Engineer: The target is a DUF3168 domain-containing protein from the Rhizobium/Agrobacterium group.

Target sequence: MEEAVTAFLLADAKLSSLISSRVHWGRLPQTETRPYLILTLASATVDMAQSGRTGWAQSRLQLDGYAESASASKAISMAAFEVLEKARHRQAGVKIHSAIIDTIRDYLPVSTAGAALLYRNSIDLFIWHSR

Starting nanobody, numbered sequentially like the target: QVQLVESGGGLVRPGGSLRLSCAASGSTFPINFMGWYRQAPGKQRELVARITDDGEAIYADSVKGRFTISRDNAKNAVYLQMNSLKPEDTAVYYCNAIILRGGKREYWGQGTQVTVSS

Modelled complex:
Amino acid sequence: MEEAVTAFLLADAKLSSLISSRVHWGRLPQTETRPYLILTLASATVDMAQSGRTGWAQSRLQLDGYAESASASKAISMAAFEVLEKARHRQAGVKIHSAIIDTIRDYLPVSTAGAALLYRNSIDLFIWHSR
Amino acid sequence: QVQLVESGGGLVRPGGSLRLSCAASGSTFPINFMGWYRQAPGKQRELVARITDDGEAIYADSVKGRFTISRDNAKNAVYLQMNSLKPEDTAVYYCNAIILRGGKREYWGQGTQVTVSS
Repeated sequence: MEEAVTAFLLADAKLSSLISSRVHWGRLPQTETRPYLILTLASATVDMAQSGRTGWAQSRLQLDGYAESASASKAISMAAFEVLEKARHRQAGVKIHSAIIDTIRDYLPVSTAGAALLYRNSIDLFIWHSR
Repeated sequence: QVQLVESGGGLVRPGGSLRLSCAASGSTFPINFMGWYRQAPGKQRELVARITDDGEAIYADSVKGRFTISRDNAKNAVYLQMNSLKPEDTAVYYCNAIILRGGKREYWGQGTQVTVSS
């Protein structure tokens, strides 16, 4: 599922214009530049059972847009959500049937040594997908 | 280890055309994305175009309608047809490959110079 989500995100022109290929799972590489997107898989989907002839699964996903302004951080997480919401084609053997926002949070910006403030917007969503 | 070799750069007059080629070797997994970036002196590297293994392509707004990316999966090759070239297109063009299996990994060519000048 992570491989498929990454493929959907990297195939999108709008998101790529904001963050290029700076999509990462769980952790930021030491040398990554701003802005970027971090994804977290919040629920275990690796062993989900398929039901009947047409299998489907549910995953809980957190999208974190990081940028040097609050509006830019939100633009990134929203663009990523829109990619997954509108996905119609199979990527890495996975088809997304729906994506629904659970919550959206803006975090207070944090200081980093010698750099501009870092803003974070977080979207928690549910994805229903095939295997 | 994946290696990328670009070719086709050069000097061309405004309004001219060039075709860039890049071949990938050494990949043990299918290459999910191939693409072209460019970097002008004193500027950050920017995405020009990216293409999936299914042939779906995205472009920077500055090159839409002028540049066409294409891919030959059998050869692990990517091409960039650049038409109606402008002085602003002057840059080093880098081939890029992205493999997602086992975690996202990116590979870069060494670059080919494109110069658009009167």

Analyst: All structures and binding effects here are computed predictions, not experimental findings.

Engineer: Classify the nanobody's L100A variant as affinity-enhancing, affinity-reducing or neutral.

Analyst: Strongly affinity-reducing, by prediction. Leu100 in CDR3 rests against Glu3, Thr6 and Ala7 on a target helix. Alanine leaves only a methyl group, probably too little to cover that surface, and no reliable binding pose emerges.

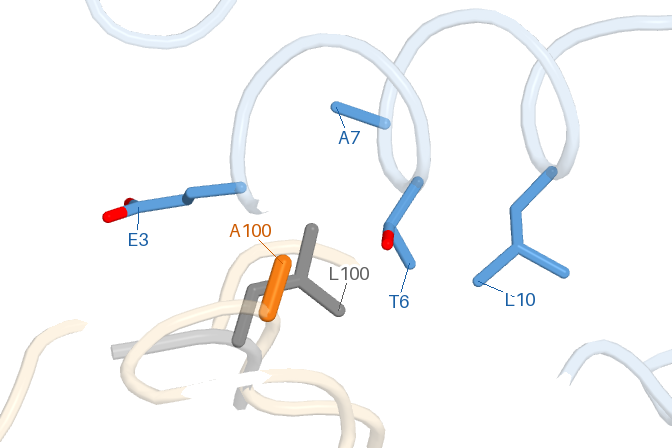
L100A near target Glu3, Thr6, Ala7 and Leu10, with the old side chain gray, the new one orange and target residues blue. In every panel, a dashed line is a polar contact in that particular model; the discussion ignores those that don't recur across predictions.

Engineer: I'm tempted to drop L100M. Would that mean missing a better binder?

Analyst: No, drop it; predicted binding declines sharply. Methionine is hydrophobic and close to leucine in size, yet the complex becomes uncertain. That suggests the target's helix favors leucine's branched shape over a flexible, unbranched chain.

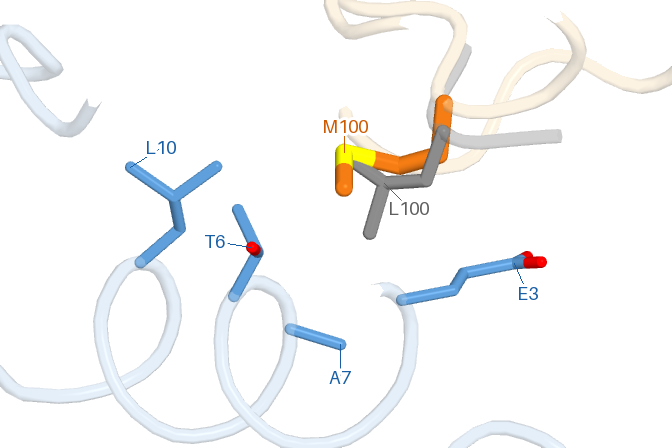
L100M with target Glu3, Thr6, Ala7 and Leu10.

Engineer: If R50Y were built, would it beat the current lead?

Analyst: Probably not; it is expected to fall far short. Arg50 in CDR2 hydrogen-bonds to the target's Leu10 backbone and to Ser16. Tyrosine's rigid ring and lone hydroxyl seem a poor substitute for arginine's flexible reach and multiple donors, and the variant has no dependable pose.

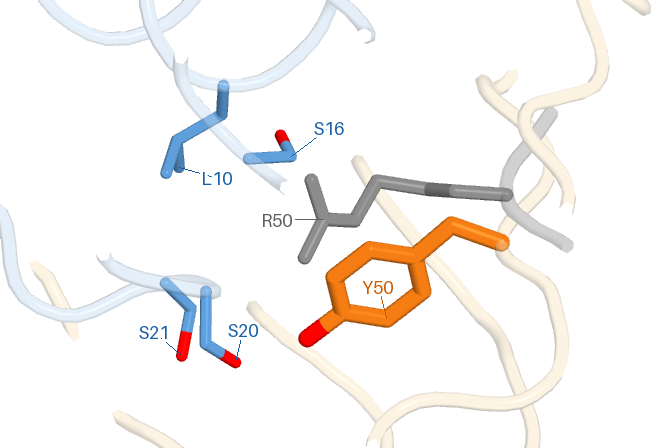
R50Y with target Leu10, Ser16, Ser20 and Ser21.

Engineer: Would swapping the current lead for the I58V variant improve our hit?

Analyst: No, it is a large predicted setback. Ile58 in CDR2 lies across the target's Ala11, Asp12 and Ala13. Valine, just one carbon smaller, keeps only Ala13, so that carbon appears important for spanning the patch.

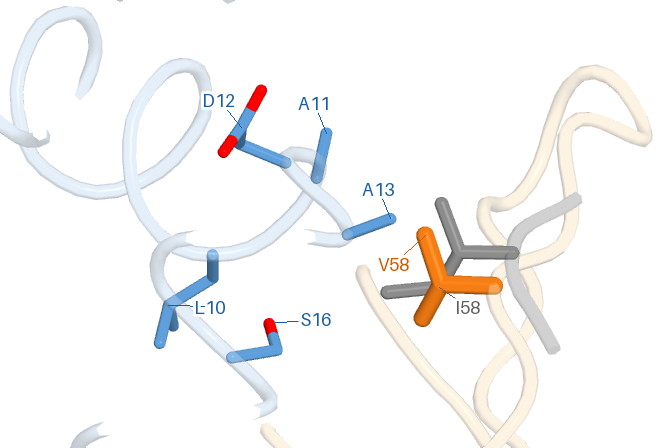
I58V with target Leu10, Ala11, Asp12, Ala13 and Ser16.

Engineer: Would R50T bind better or worse than the current lead?

Analyst: Much worse, in the model, which cannot place it with confidence. Threonine can form hydrogen bonds, but is probably too short to link the target's Leu10 backbone and Ser16. As with tyrosine, a hydroxyl does not replace arginine.

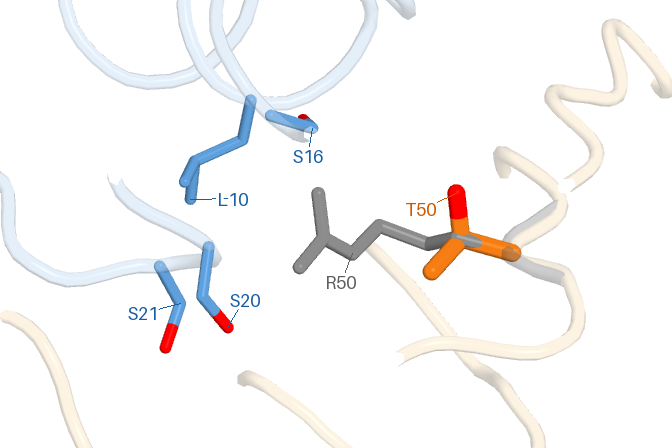
R50T laid onto the earlier design's pose, with target Leu10, Ser16, Ser20 and Ser21.

Engineer: How would you classify F33V?

Analyst: It is predicted to reduce affinity greatly. Phe33 in CDR1 covers the target's Ala7, Leu10 and Ala11, while valine reaches only Leu10. Alanines leave a low, nonpolar face on the helix, which a broad ring probably covers better than a short side chain.

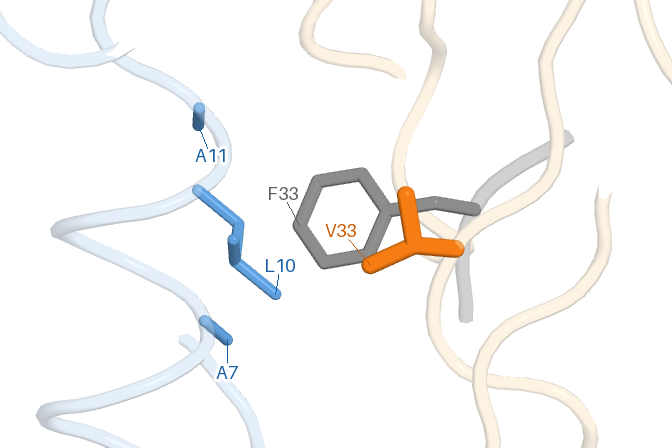
F33V with target Ala7, Leu10 and Ala11.

Engineer: Would dropping F33I cost us a better binder?

Analyst: No, its computed binding is far weaker. Isoleucine is larger than valine, but yields no trustworthy pose to replace the ring's contacts with target Ala7, Leu10 and Ala11. A little more aliphatic bulk seems not to be enough.

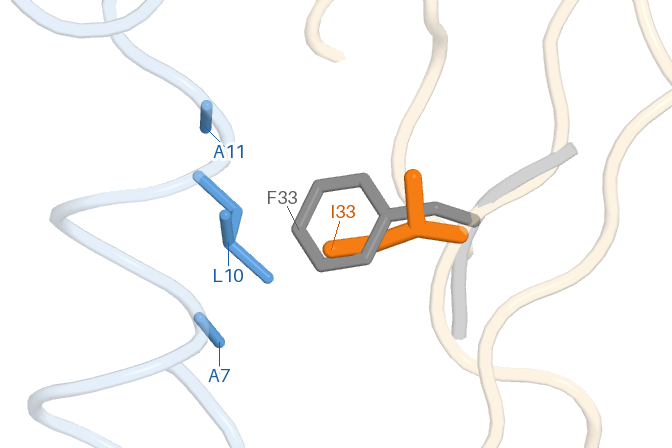
F33I with target Ala7, Leu10 and Ala11.

Engineer: Suppose we build K104Y. Does it beat the current lead?

Analyst: Probably not; it trails badly in the prediction. Lys104 in CDR3 donates a hydrogen bond to the backbone of Ser21, in a target loop. With tyrosine, the binding arrangement is unresolved. An amine on a flexible chain may reach that backbone in a way a stiff ring cannot.

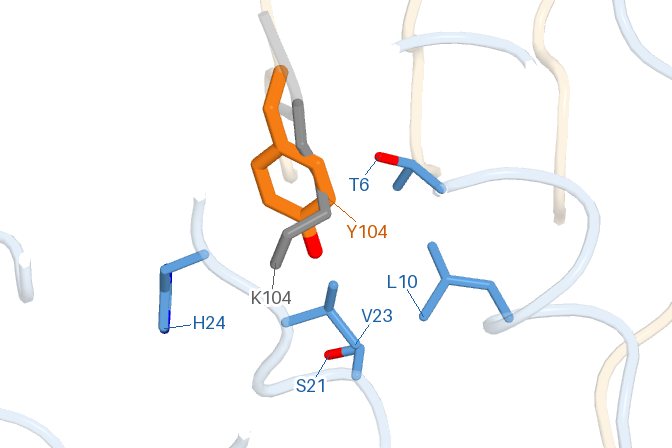
K104Y with target Thr6, Leu10, Ser21, Val23 and His24.

Engineer: Would switching to L100D be an improvement?

Analyst: No, the model shows a major setback and no convincing pose. Aspartate puts a negative charge where leucine meets the target's Glu3, Thr6 and Ala7. Repulsion from Glu3 could contribute, but uncharged replacements also fare poorly, so losing leucine's fit may be reason enough.

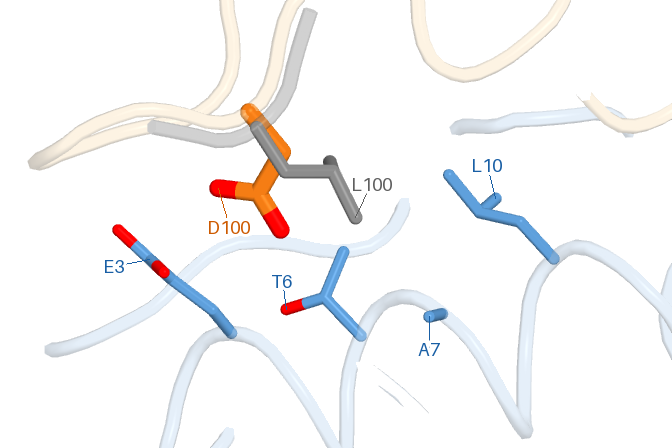
L100D with target Glu3, Thr6, Ala7 and Leu10.

Engineer: Does T52A bind better or worse than the current lead?

Analyst: Better, by prediction, so it becomes the current lead. Thr52 in CDR2 only grazes the target's Ala11, and alanine makes no lasting contact. Trimming a marginal side chain might let its neighbors settle, but the contacts themselves do not explain the gain.

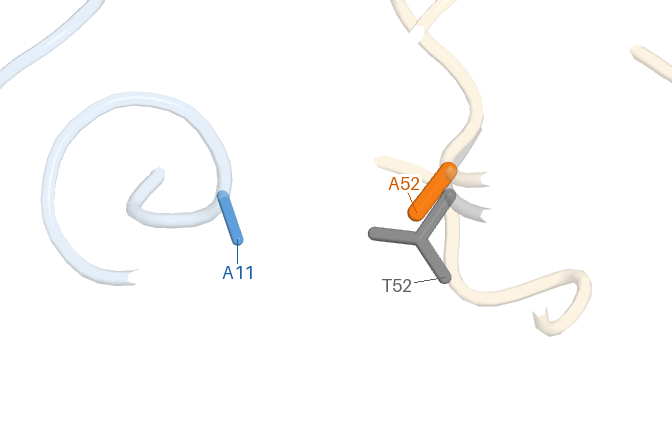
T52A with target Ala11.

Engineer: With T52A carried forward, is F33L enhancing, reducing or neutral?

Analyst: Strongly reducing, the model says. Phenylalanine's contacts with target Ala7, Leu10 and Ala11 give way to an uncertain complex. Valine, isoleucine and leucine all fall short, which points to a need for the ring's size and flatness beyond hydrophobicity alone.

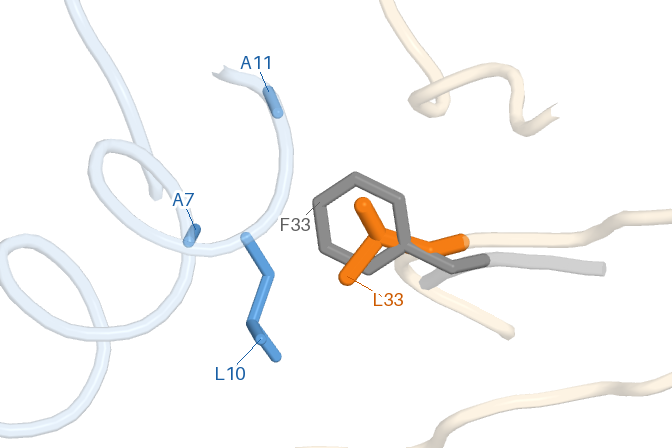
F33L with target Ala7, Leu10 and Ala11.

Engineer: I'm inclined to leave out N32D. Would we miss a better binder?

Analyst: No, it is expected to bind about the same, and Asn32 stays. This CDR1 residue just brushes the target's Glu3. Aspartate brings a like charge close to that glutamate without an evident penalty, perhaps because the position is peripheral.

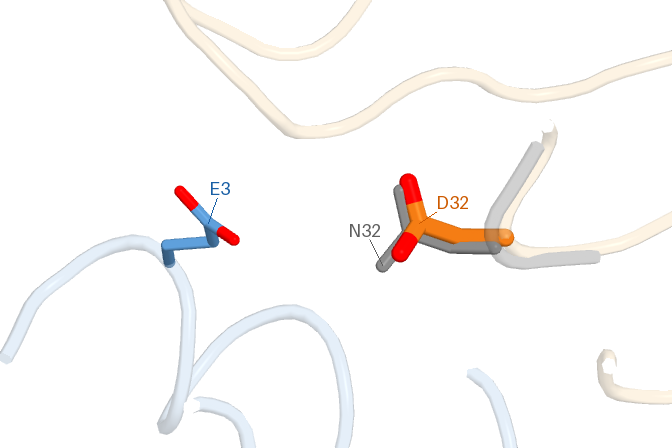
N32D with target Glu3.

Engineer: Assuming I98F were built, would it outdo the current lead?

Analyst: Probably not; it is predicted to fall well short. Ile98 in CDR3 sits against the target's Leu10, which the binder's Phe33 and Arg50 also contact. A ring may crowd this shared space, and the model settles on no clear pose.

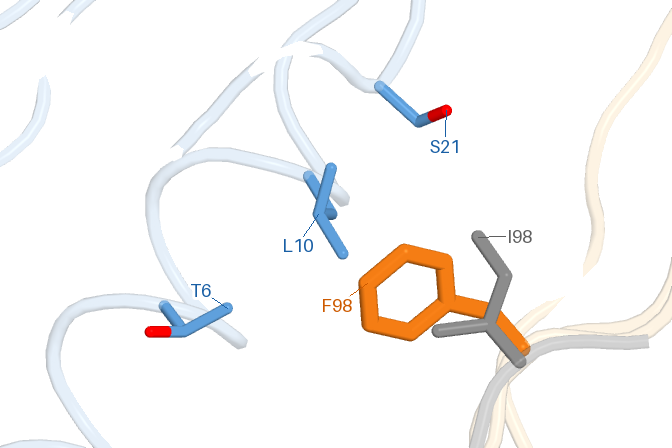
I98F with target Thr6, Leu10 and Ser21.

Engineer: Would trading the current lead for L100S improve our hit?

Analyst: No, that is a large step back in predicted binding. Serine keeps the target's Thr6 but loses Glu3 and Ala7. Elsewhere, the binder's framework Tyr37 gains a hydrogen bond to target Ser21, and its Lys104 presses against Thr6. These additions apparently cannot make up for leucine's nonpolar coverage.

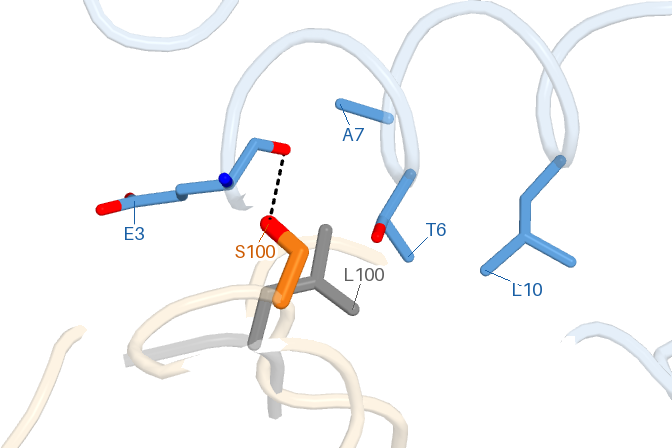
L100S with target Glu3, Thr6, Ala7 and Leu10.

Engineer: Is I58F a better or worse binder than the current lead?

Analyst: Far worse, as modelled. Phenylalanine keeps the target's Ala13 and reaches Ser16, but gives up Ala11 and Asp12. The smaller valine loses those same residues, so this spot seems to need isoleucine's particular fit.

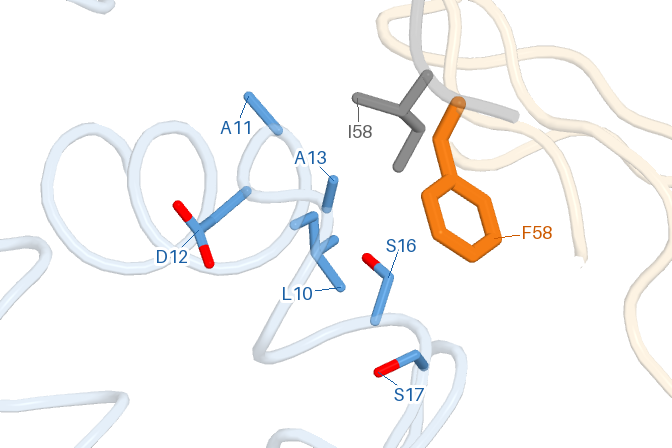
I58F with target Leu10, Ala11, Asp12, Ala13, Ser16 and Ser17.

Engineer: Classify D54N: affinity-enhancing, affinity-reducing or neutral?

Analyst: Affinity-enhancing in the prediction, so it joins T52A in the current lead. Neither aspartate nor asparagine at this CDR2 position touches the target consistently, so contacts offer no explanation. Removing a negative charge could affect the loop's shape or longer-range electrostatics, but that is conjecture.

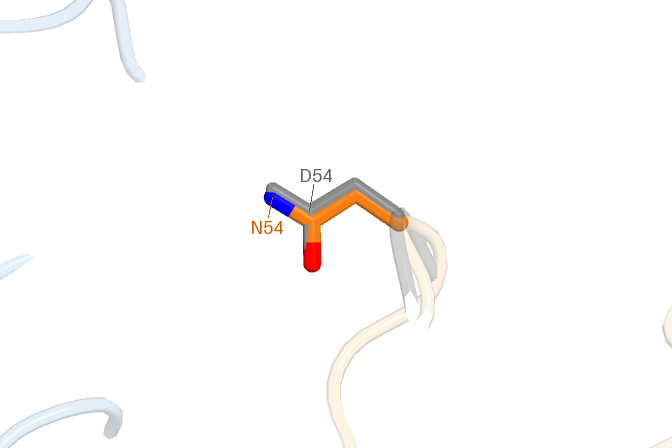
D54N, with no target residue close enough to be drawn.

Engineer: What about R50Y on top of T52A and D54N? Would skipping it mean missing a better binder?

Analyst: No, skip it; predicted binding again drops steeply. Tyrosine gives no credible pose in place of arginine's hydrogen bonds to the target's Leu10 backbone and Ser16. The nearby CDR2 mutations do not seem to make Arg50 any more dispensable.

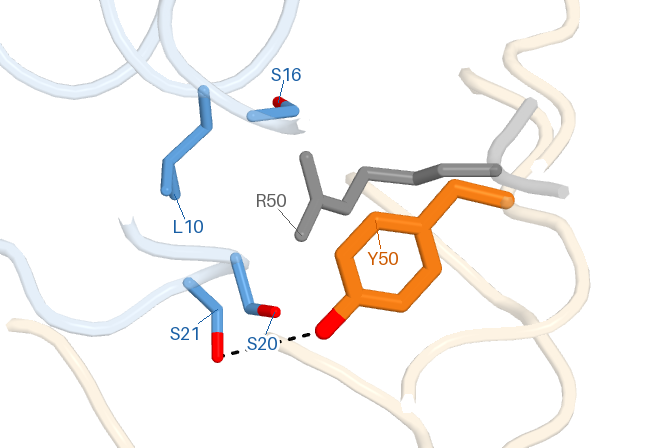
R50Y with target Leu10, Ser16, Ser20 and Ser21.

Engineer: Which design is best overall?

Analyst: The one carrying T52A and D54N, which is predicted to bind far better than the starting nanobody and has a confidently modelled interface. It keeps the main original contacts and adds hydrogen bonds from the binder's Tyr37 to target Ser20 and from its Lys104 to the target's Val23 backbone. Neither addition can be credited to a particular mutation.

Final sequence: QVQLVESGGGLVRPGGSLRLSCAASGSTFPINFMGWYRQAPGKQRELVARIADNGEAIYADSVKGRFTISRDNAKNAVYLQMNSLKPEDTAVYYCNAIILRGGKREYWGQGTQVTVSS

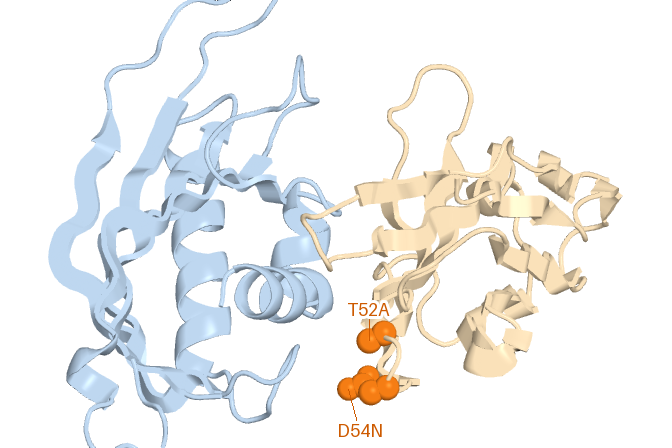
The whole final complex, with the target pale blue, the binder pale orange and the side chains changed by T52A and D54N as orange spheres.

Engineer: So what does this target want from a binder?

Analyst: The predictions favor closely fitted hydrophobic side chains along the target's surface from Glu3 to Ala13. On the binder, that means an aromatic Phe33 over Ala7, Leu10 and Ala11, a compact Ile98 against Leu10, a branched Leu100 on Glu3, Thr6 and Ala7, and Ile58 across Ala11 to Ala13.

They also favor long, flexible hydrogen-bond donors: Arg50 for the target's Leu10 backbone and Ser16, and Lys104 for the backbone of Ser21 and Val23. The binder's Glu106 and Tyr37 bond to target Ser21 and Ser20, respectively, though no variant tests them.

The changes to avoid, by these predictions, are shrinking binder positions 33, 50, 58 or 100, and putting aromatic rings at 50, 58, 98 or 104. Even conservative swaps such as I58V and L100M are costly. The predicted gains come from CDR2 positions with little or no target contact, where alanine at 52 and asparagine at 54 leave the main contacts intact.